Q: A binder at this site has to cover exposed hydrophobic side chains while satisfying the amides, hydroxyls and strand backbone that lie among them. The target is a bacterial tRNA-specific adenosine deaminase, and the binder is a 93-residue helical minibinder.

Target sequence: MQDAIFMRQALDQARNAWTLGEVPVGAVVVKDGEVIATGFNQPIGTHDPTAHAEIMALRAAASILGNYRLPGCELFVTLEPCVMCSGAMMHARLARVVFGAPDPKTGACGSVVNLFEQNQLNHHTQFIGGVLADECSALLKDFFAERRKAAKSIPSDSD

Starting binder: MSRRRRFLRYLKRLIRRLKRLFKREKTVEAQNALQLATALYRKIKRDGNSDNPEKYERRLKALRKALKELAKVGEEGREIYREFRREERRIKQ

In silico complex, binder last:
Amino acid sequence: MQDAIFMRQALDQARNAWTLGEVPVGAVVVKDGEVIATGFNQPIGTHDPTAHAEIMALRAAASILGNYRLPGCELFVTLEPCVMCSGAMMHARLARVVFGAPDPKTGACGSVVNLFEQNQLNHHTQFIGGVLADECSALLKDFFAERRKAAKSIPSDSD
Amino acid sequence: MSRRRRFLRYLKRLIRRLKRLFKREKTVEAQNALQLATALYRKIKRDGNSDNPEKYERRLKALRKALKELAKVGEEGREIYREFRREERRIKQ
Repeated sequence: MQDAIFMRQALDQARNAWTLGEVPVGAVVVKDGEVIATGFNQPIGTHDPTAHAEIMALRAAASILGNYRLPGCELFVTLEPCVMCSGAMMHARLARVVFGAPDPKTGACGSVVNLFEQNQLNHHTQFIGGVLADECSALLKDFFAERRKAAKSIPSDSD
Repeated sequence: MSRRRRFLRYLKRLIRRLKRLFKREKTVEAQNALQLATALYRKIKRDGNSDNPEKYERRLKALRKALKELAKVGEEGREIYREFRREERRIKQ
């Protein structure tokens, strides 16, 4: 119930990414039941391969809290984190990671690998997937469908 | 000064103001507005002389929505929102 409320806010962030022509992934960081930071996917616009929604949200939360460790914080993200973001979240010492849709191509929380099950890497960060999974998946499916339609009707020099 | 160049200067000032507001107030509304203003600035700057404002309308709408939410948080947010609406009208004229 409350997890779904936060995932909807992550979905709003994902829609910001869509508006900018980025794959629509969004994230929020929650502390004490309140969203304290947000992020959306923007690697193309920033020319930064690390500018995933999770990384943007973590950086903002760390700035707000004055610490690179975020104890007691939860991160909600609309798509299963990759290896890069999973590593960042473990360094942040998050209490909990919640994701929406699975990512069978690059997901590191159960799809391709599960980094959170590696006791040598994970310091008690818990994880759960499937929160609003259908909505999160639909947003991605719609984005890629729109891009396929655009590619069919326009020569290749846009974007 | 062209409308595009004037608006880019305004966006630069807006970004600086939002950075200060975010550091001071640490609100998600300020963070969201800052991110969207920065993305809009980058897009307009990179597109050069291809400056039809209608190409940026979705980005303008997203920033407008974010600044409207910021206006609900405090007086500086309300001032920022009003100024943005004036500048938005100027680029459409």

How does the starting design sit on that surface?

A: Its second helix makes most of the contacts, crossing the target's strand from Val35 to Phe40 and reaching neighboring helices and loops. All structures and outcomes here are computed from modelled interfaces, not measured. Each trial is compared with the template, the best design so far, and mutations always refer to the binder.

Q: Consider K26N, N32A and R46L for the first trial. Do they raise, lower or preserve predicted binding?

A: They lower it sharply. In the template, Lys26 rests against the target's Ile64, Asn32 hydrogen-bonds to its Gln13 and Asn16, and Arg46 bonds to its Gly45 backbone beside His47. Alanine and leucine cannot make those bonds, but the variant has no reliable placement, and no one mutation can be blamed.

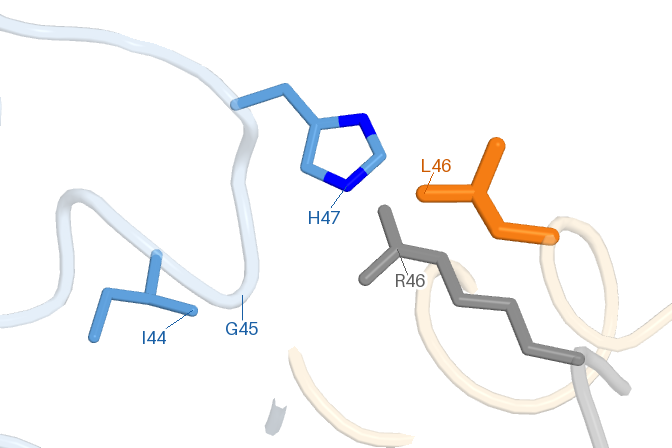
R46L near the target's Ile44, Gly45 and His47, with the old side chain gray, the new one orange and target residues blue. In every panel, a dashed line is a polar contact in that particular model; some don't hold up in repeat predictions, and the text doesn't count them.

Q: I'm tempted to drop R42F from the panel. Would that mean missing a better binder?

A: No, predicted binding declines. Arg42, on helix 2, only grazes the target's Gln42, Gly45 and Thr46. A flexible, charged side chain may suit this polar edge better than a ring, though such light contacts explain little and the variant's position is uncertain.

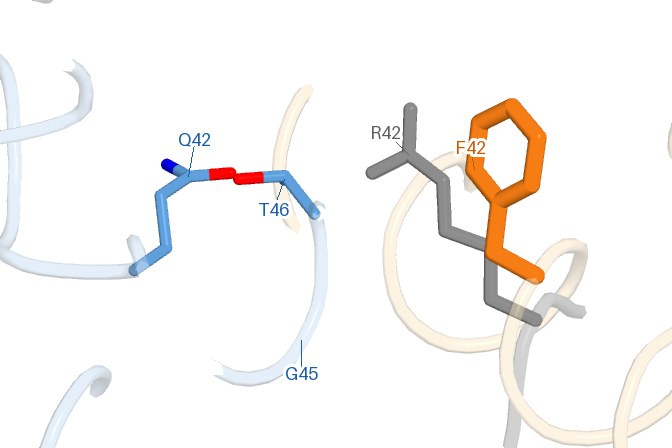
R42F with the target's Gln42, Gly45 and Thr46.

Q: If the binder carried K26P, V28T and L36K, would its binding get stronger?

A: No, it is predicted to weaken greatly, with no dependable docking. Val28 lies along the target's strand from Val35 to Thr38, and Leu36 covers the target's Asn16 and Phe40. Adding a hydroxyl and a charge there could spoil the nonpolar packing, while proline constrains the binder's loop.

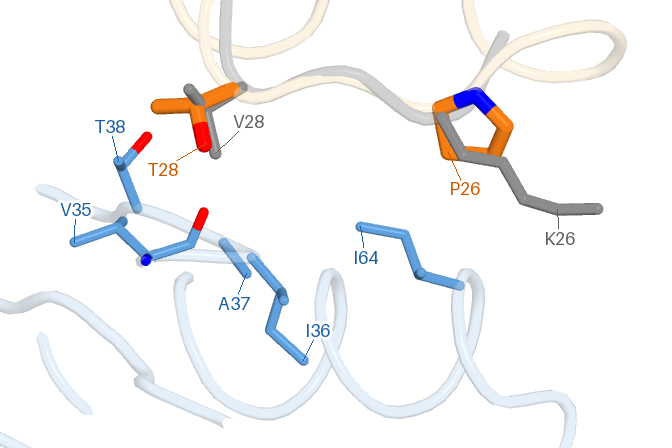
V28T and K26P laid onto the template's pose, with the target's Val35 to Thr38 and Ile64.

Q: What do F22M, L36Q and R59H do to predicted binding?

A: They lower it greatly. Phe22, on helix 1, meets the target's Ile64, and Arg59, on helix 3, touches the target's Leu20 and bonds to its backbone. Both change as Leu36 turns polar, and without a trustworthy model of the complex the effects cannot be separated.

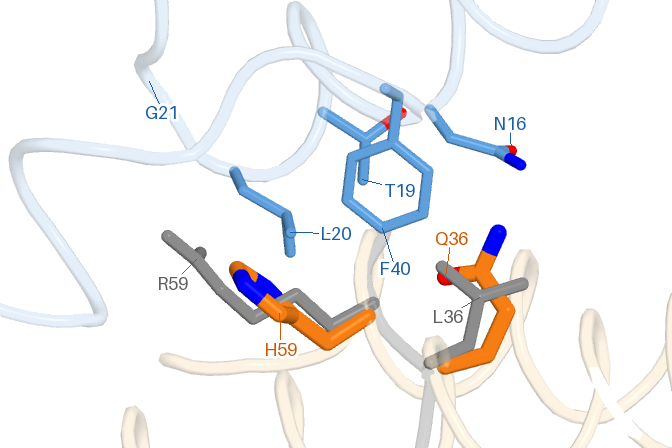
R59H and L36Q laid onto the template's pose, with the target's Asn16, Thr19, Leu20, Gly21 and Phe40.

Q: Would skipping Q35N, L36R and R42N cost me a better binder?

A: No, predicted binding falls steeply, and the docking is unresolved. Gln35 lies against the target's Phe40 and hydrogen-bonds to its Gln42. Asparagine keeps the amide but may fall short, and arginine at 36 would put a charge beside that same ring.

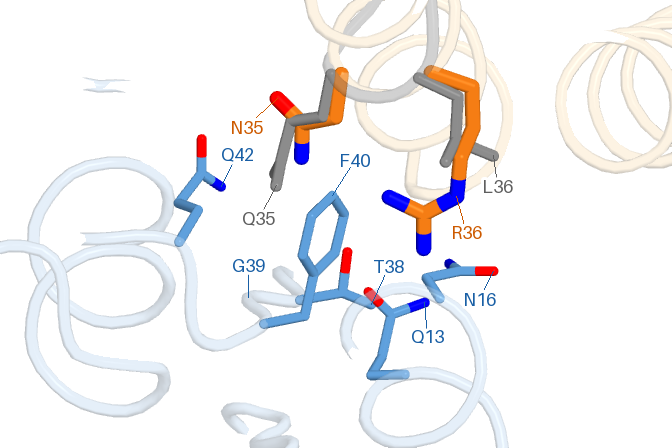
Q35N and L36R laid onto the template's pose, with the target's Gln13, Asn16, Thr38 to Phe40 and Gln42.

Q: Would K26R, Q35M and A39G strengthen binding?

A: No, the prediction is much weaker, with no settled placement. Methionine lacks the amide of Gln35. Glycine removes the methyl group that Ala39 sets against the target's Leu20, and tends to destabilize helices. Either could matter, as could the change in the loop.

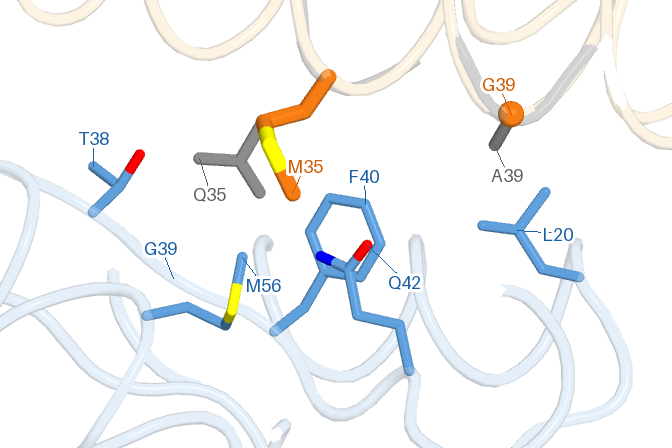
Q35M and A39G laid onto the template's pose, with the target's Leu20, Thr38 to Phe40, Gln42 and Met56.

Q: Consider Q35F alone. Does it raise, lower or preserve predicted binding?

A: It lowers it sharply. Phenylalanine's side chain can neither keep the hydrogen bond to the target's Gln42 nor form another. That suggests position 35 needs a polar group, although the ring's own contacts cannot be reliably modelled.

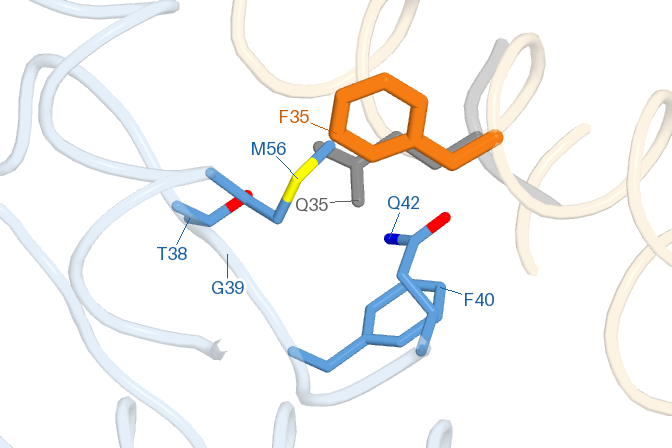
Q35F with the target's Thr38 to Phe40, Gln42 and Met56.

Q: I'm inclined to leave out Q31R. Would I miss a better binder?

A: No, a large loss is predicted. Gln31, on helix 2, bonds to the backbone of the target's Thr38 and fits against its Ala60. Arginine is longer, charged and unable to accept a hydrogen bond through its side chain, so it probably fits poorly here. No credible complex emerges to confirm that.

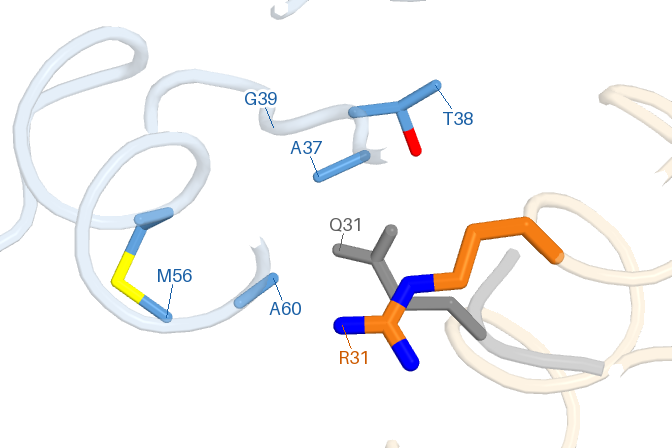
Q31R with the target's Ala37 to Gly39, Met56 and Ala60.

Q: If the binder carried F22L, Q35F and L36Y, would it bind more strongly?

A: No, it is expected to bind far more weakly, again without a clear placement. Q35F was already costly alone, so this says little about a smaller side chain by the target's Ile64 or a larger one by its Asn16 and Phe40.

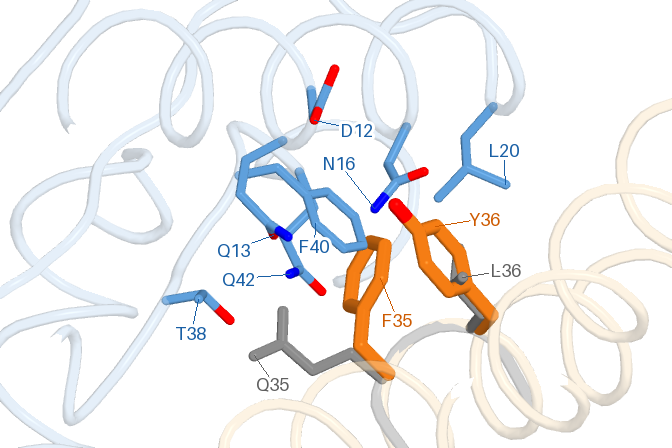
Q35F and L36Y laid onto the template's pose, with the target's Asp12, Gln13, Asn16, Leu20, Thr38, Phe40 and Gln42.

Q: Consider K26L. Which way does predicted binding move?

A: It rises greatly, and this becomes the template. Leucine touches the target's Ile64 as lysine did, perhaps more favorably without the charge. Contacts also shift elsewhere. Ala39 reaches the target's Phe40, and Arg59 moves its backbone bond from the target's Leu20 to Thr19, while Val28 loses the target's Val35 and Asn32 its bond to Asn16. The gain may therefore reflect how the whole binder settles.

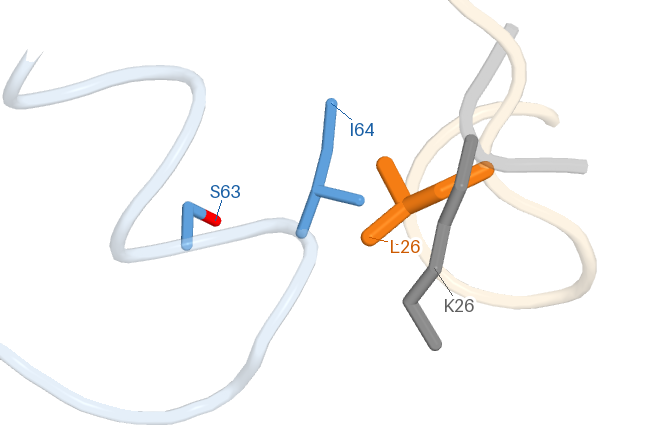
K26L with the target's Ser63 and Ile64.

Q: I'm tempted to drop F22Y, L26K and N52D. Would that mean missing a better binder?

A: Yes, predicted binding improves, and all three carry forward. Tyr22 keeps the contact with the target's Ile64, the restored Lys26 only brushes it, and Asp52 sits in a loop with no lasting contact. Gln35 gains bonds to the target's Thr38 and Phe40 backbone, and Val28 regains the target's Val35. No single mutation earns the credit, but leucine at 26 is evidently dispensable in this setting.

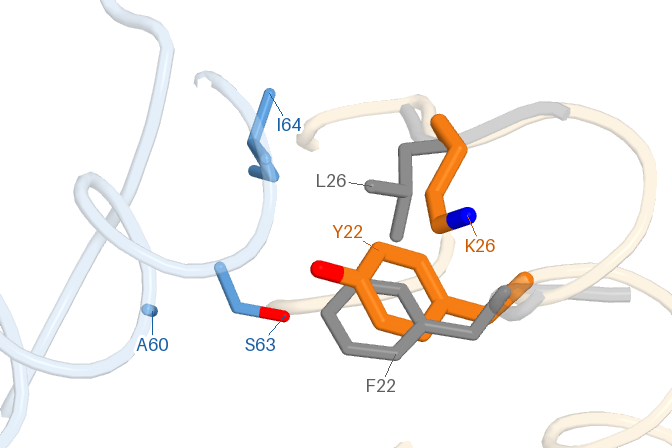
F22Y and L26K with the target's Ala60, Ser63 and Ile64.

Q: Would binding get stronger with Q31L, R46F and R58Y?

A: No, it is predicted to weaken greatly, and the docking becomes unreliable. In this template, Gln31 bonds to both the backbone and side chain of the target's Thr38. Arg46 bonds to the target's His47 and the backbone of its Ile44 and Gly45, and Arg58 forms a salt bridge with its Glu146. The loss plausibly comes from removing so much polar pairing at once.

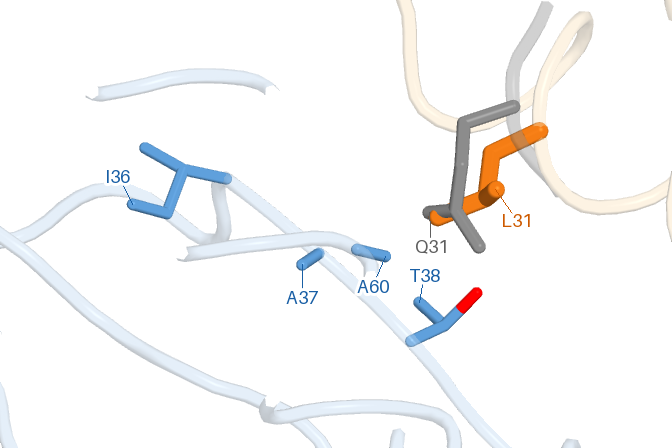
Q31L with the target's Ile36 to Thr38 and Ala60.

Q: Consider N32S, I44V and R59Y. Do they raise, lower or preserve predicted binding?

A: They raise it, giving a new template. Ser32 keeps a bond to the target's Thr38 but gives up the one to Gln13. Tyr59 lies against the target's Thr19 without arginine's backbone bond, and Val44 makes no steady contact. The bond from Gln35 to the Thr38 side chain and the Arg58 salt bridge also go, so the contacts do not explain the gain.

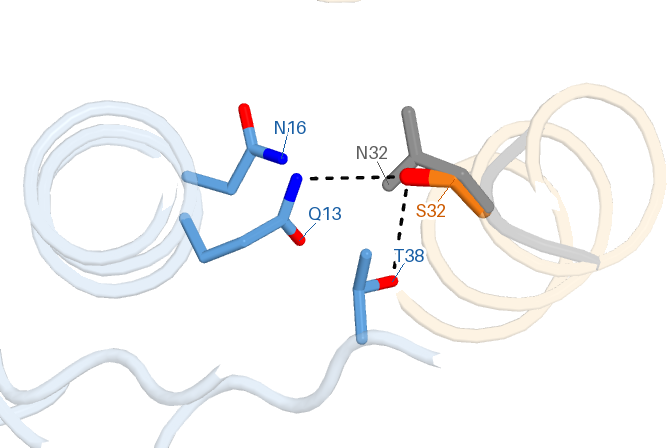
N32S with the target's Gln13, Asn16 and Thr38.

Q: If I set aside K26H, A39S and Y59F, do I lose a better binder?

A: No, predicted binding is about the same, so the template stays. His26 leans on the target's Ile64 as Tyr22 loses it. Ser39 keeps the target's Leu20 and Phe40, Phe59 keeps its Thr19, and Ser32 loses its bond. These similar-sized replacements seem tolerated, though gains and losses could be cancelling.

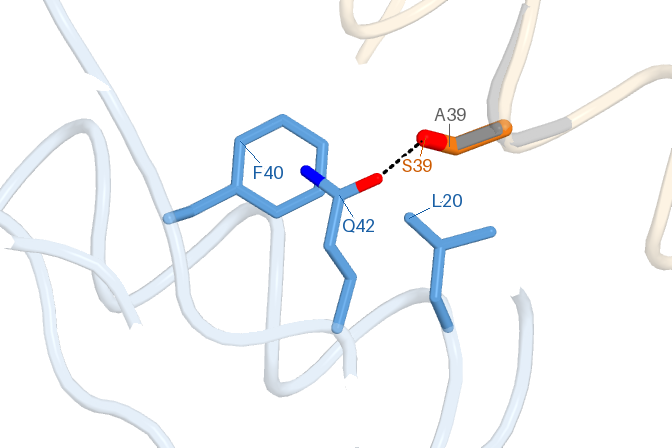
A39S with the target's Leu20, Phe40 and Gln42.

Q: If the binder carried Q31N, K43Y and R46S, would binding strengthen?

A: No, a steep fall is predicted. Asn31 still bonds to the target's Thr38 but no longer reaches Ala60. Tyr43 loses lysine's contact with the target's Leu20, and Ser46 loses Gly45 and His47. The binder shifts, with Tyr22 reaching the target's Ile36 while Val28 slips off Ile36 and Ala37. The long side chains probably help hold helix 2 in register.

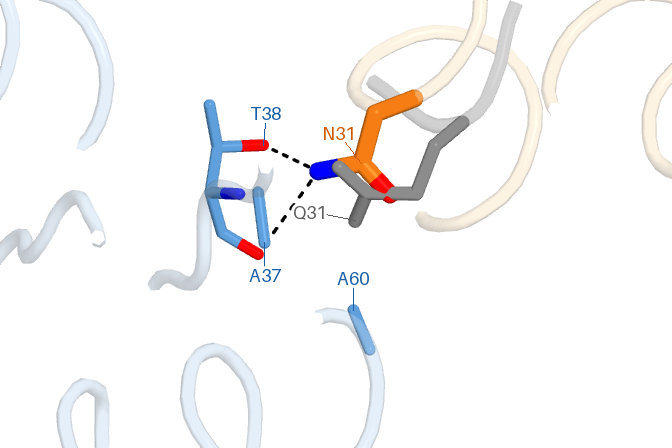
Q31N with the target's Ala37, Thr38 and Ala60.

Q: Consider S32Q, A39L and R42Y. What happens to predicted binding?

A: It drops sharply. Gln32 loses serine's bond to the target's Thr38, and Tyr42 loses arginine's contact with its Thr46. Leu39 touches more than alanine did, adding the target's Gln42 and Gly45, yet Leu36 comes off the target's Phe40 and Val28 off its Val35. The added bulk may be propping the helix away from the surface.

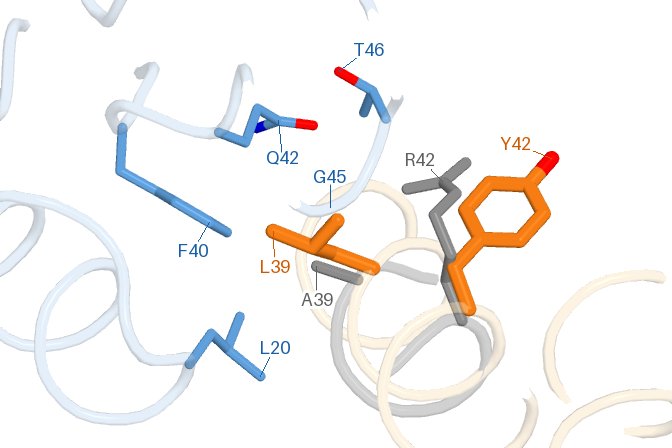
A39L and R42Y with the target's Leu20, Phe40, Gln42, Gly45 and Thr46.

Q: I'm tempted to drop Q35Y. Would that mean missing a better binder?

A: No, it is predicted to bind about the same, and Gln35 stays. Tyrosine gives up glutamine's bonds to the target's Thr38, Phe40 and Gln42. Instead it lies against the target's Thr38, Gly39, Met56 and Ala60 and bonds to the Met56 backbone. Its hydroxyl may explain why it is tolerated where phenylalanine was not, though the templates differ.

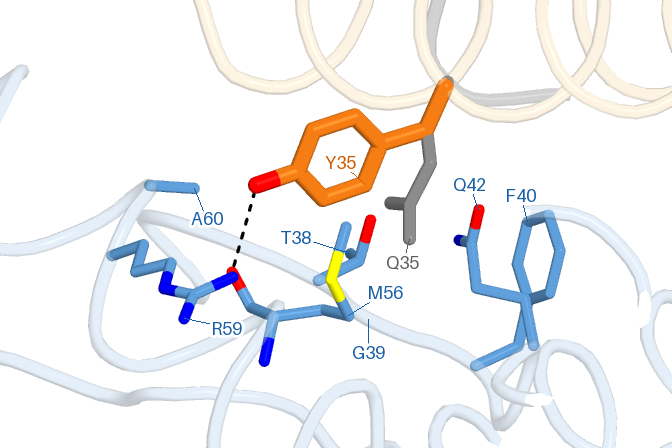
Q35Y with the target's Thr38 to Phe40, Gln42, Met56, Arg59 and Ala60.

Q: Would Y22F, T27P and Y59R make binding stronger?

A: No, it is predicted to weaken. Phe22 still meets the target's Ile64, Arg59 still meets its Thr19, and loop position 27 has no stable contact either way. The contacts leave the decline unexplained. Proline's stiffness or either lost tyrosine could contribute.

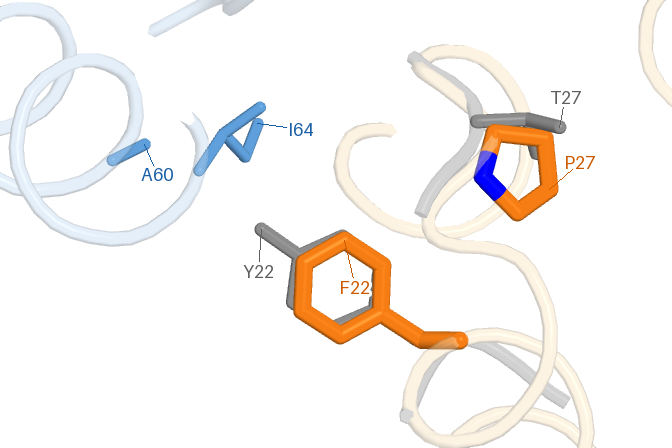
Y22F and T27P with the target's Ala60 and Ile64.

Q: Which design comes out best overall?

A: The template from trial 13, which differs from the start by F22Y, N32S, I44V, N52D and R59Y. Its predicted binding is far better than the start's, and its interface is modelled with confidence.

Final binder: MSRRRRFLRYLKRLIRRLKRLYKREKTVEAQSALQLATALYRKVKRDGNSDDPEKYERYLKALRKALKELAKVGEEGREIYREFRREERRIKQ

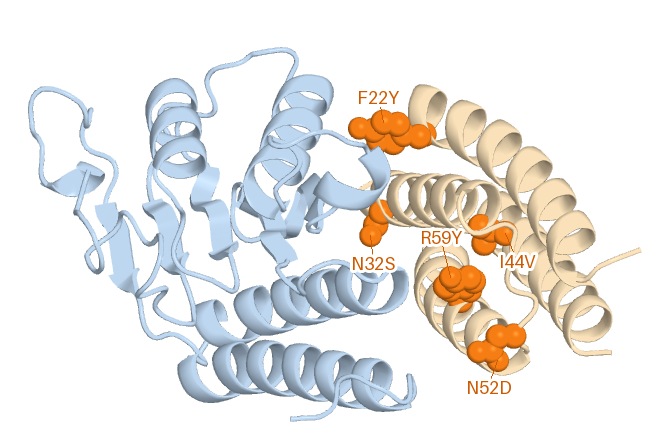
The final complex, with the target pale blue, the binder pale orange and side chains that differ from the start as orange spheres.

Q: What does this target want from a binder?

A: The predictions favor a helix that combines nonpolar packing with well-placed polar groups. Val28 covers the target's strand, Leu36 and a small residue at 39 meet its Phe40, and Leu40 and Lys43 join position 39 around its Leu20. Gln31 bonds to the target's Thr38, as does Ser32, less critically. Position 35 appears to need both reach and hydrogen bonding, from glutamine or tyrosine. Arg42 and Arg46 suit the target's Gly45 to His47 edge.

At the flanks, the favored design sets Tyr22 on the target's Ile64 and Tyr59 on its Thr19, and pairs Lys65 with its Asp12. Leucine at 26 helped in the starting design but is not essential.

The clearest things to avoid, each tested alone, are arginine at 31 and phenylalanine at 35 or 42. Polar replacements at 36, bulk at 32 and 39, and removing Arg46 also fare poorly in the predictions, but only in combination with other mutations, so those warnings are less certain.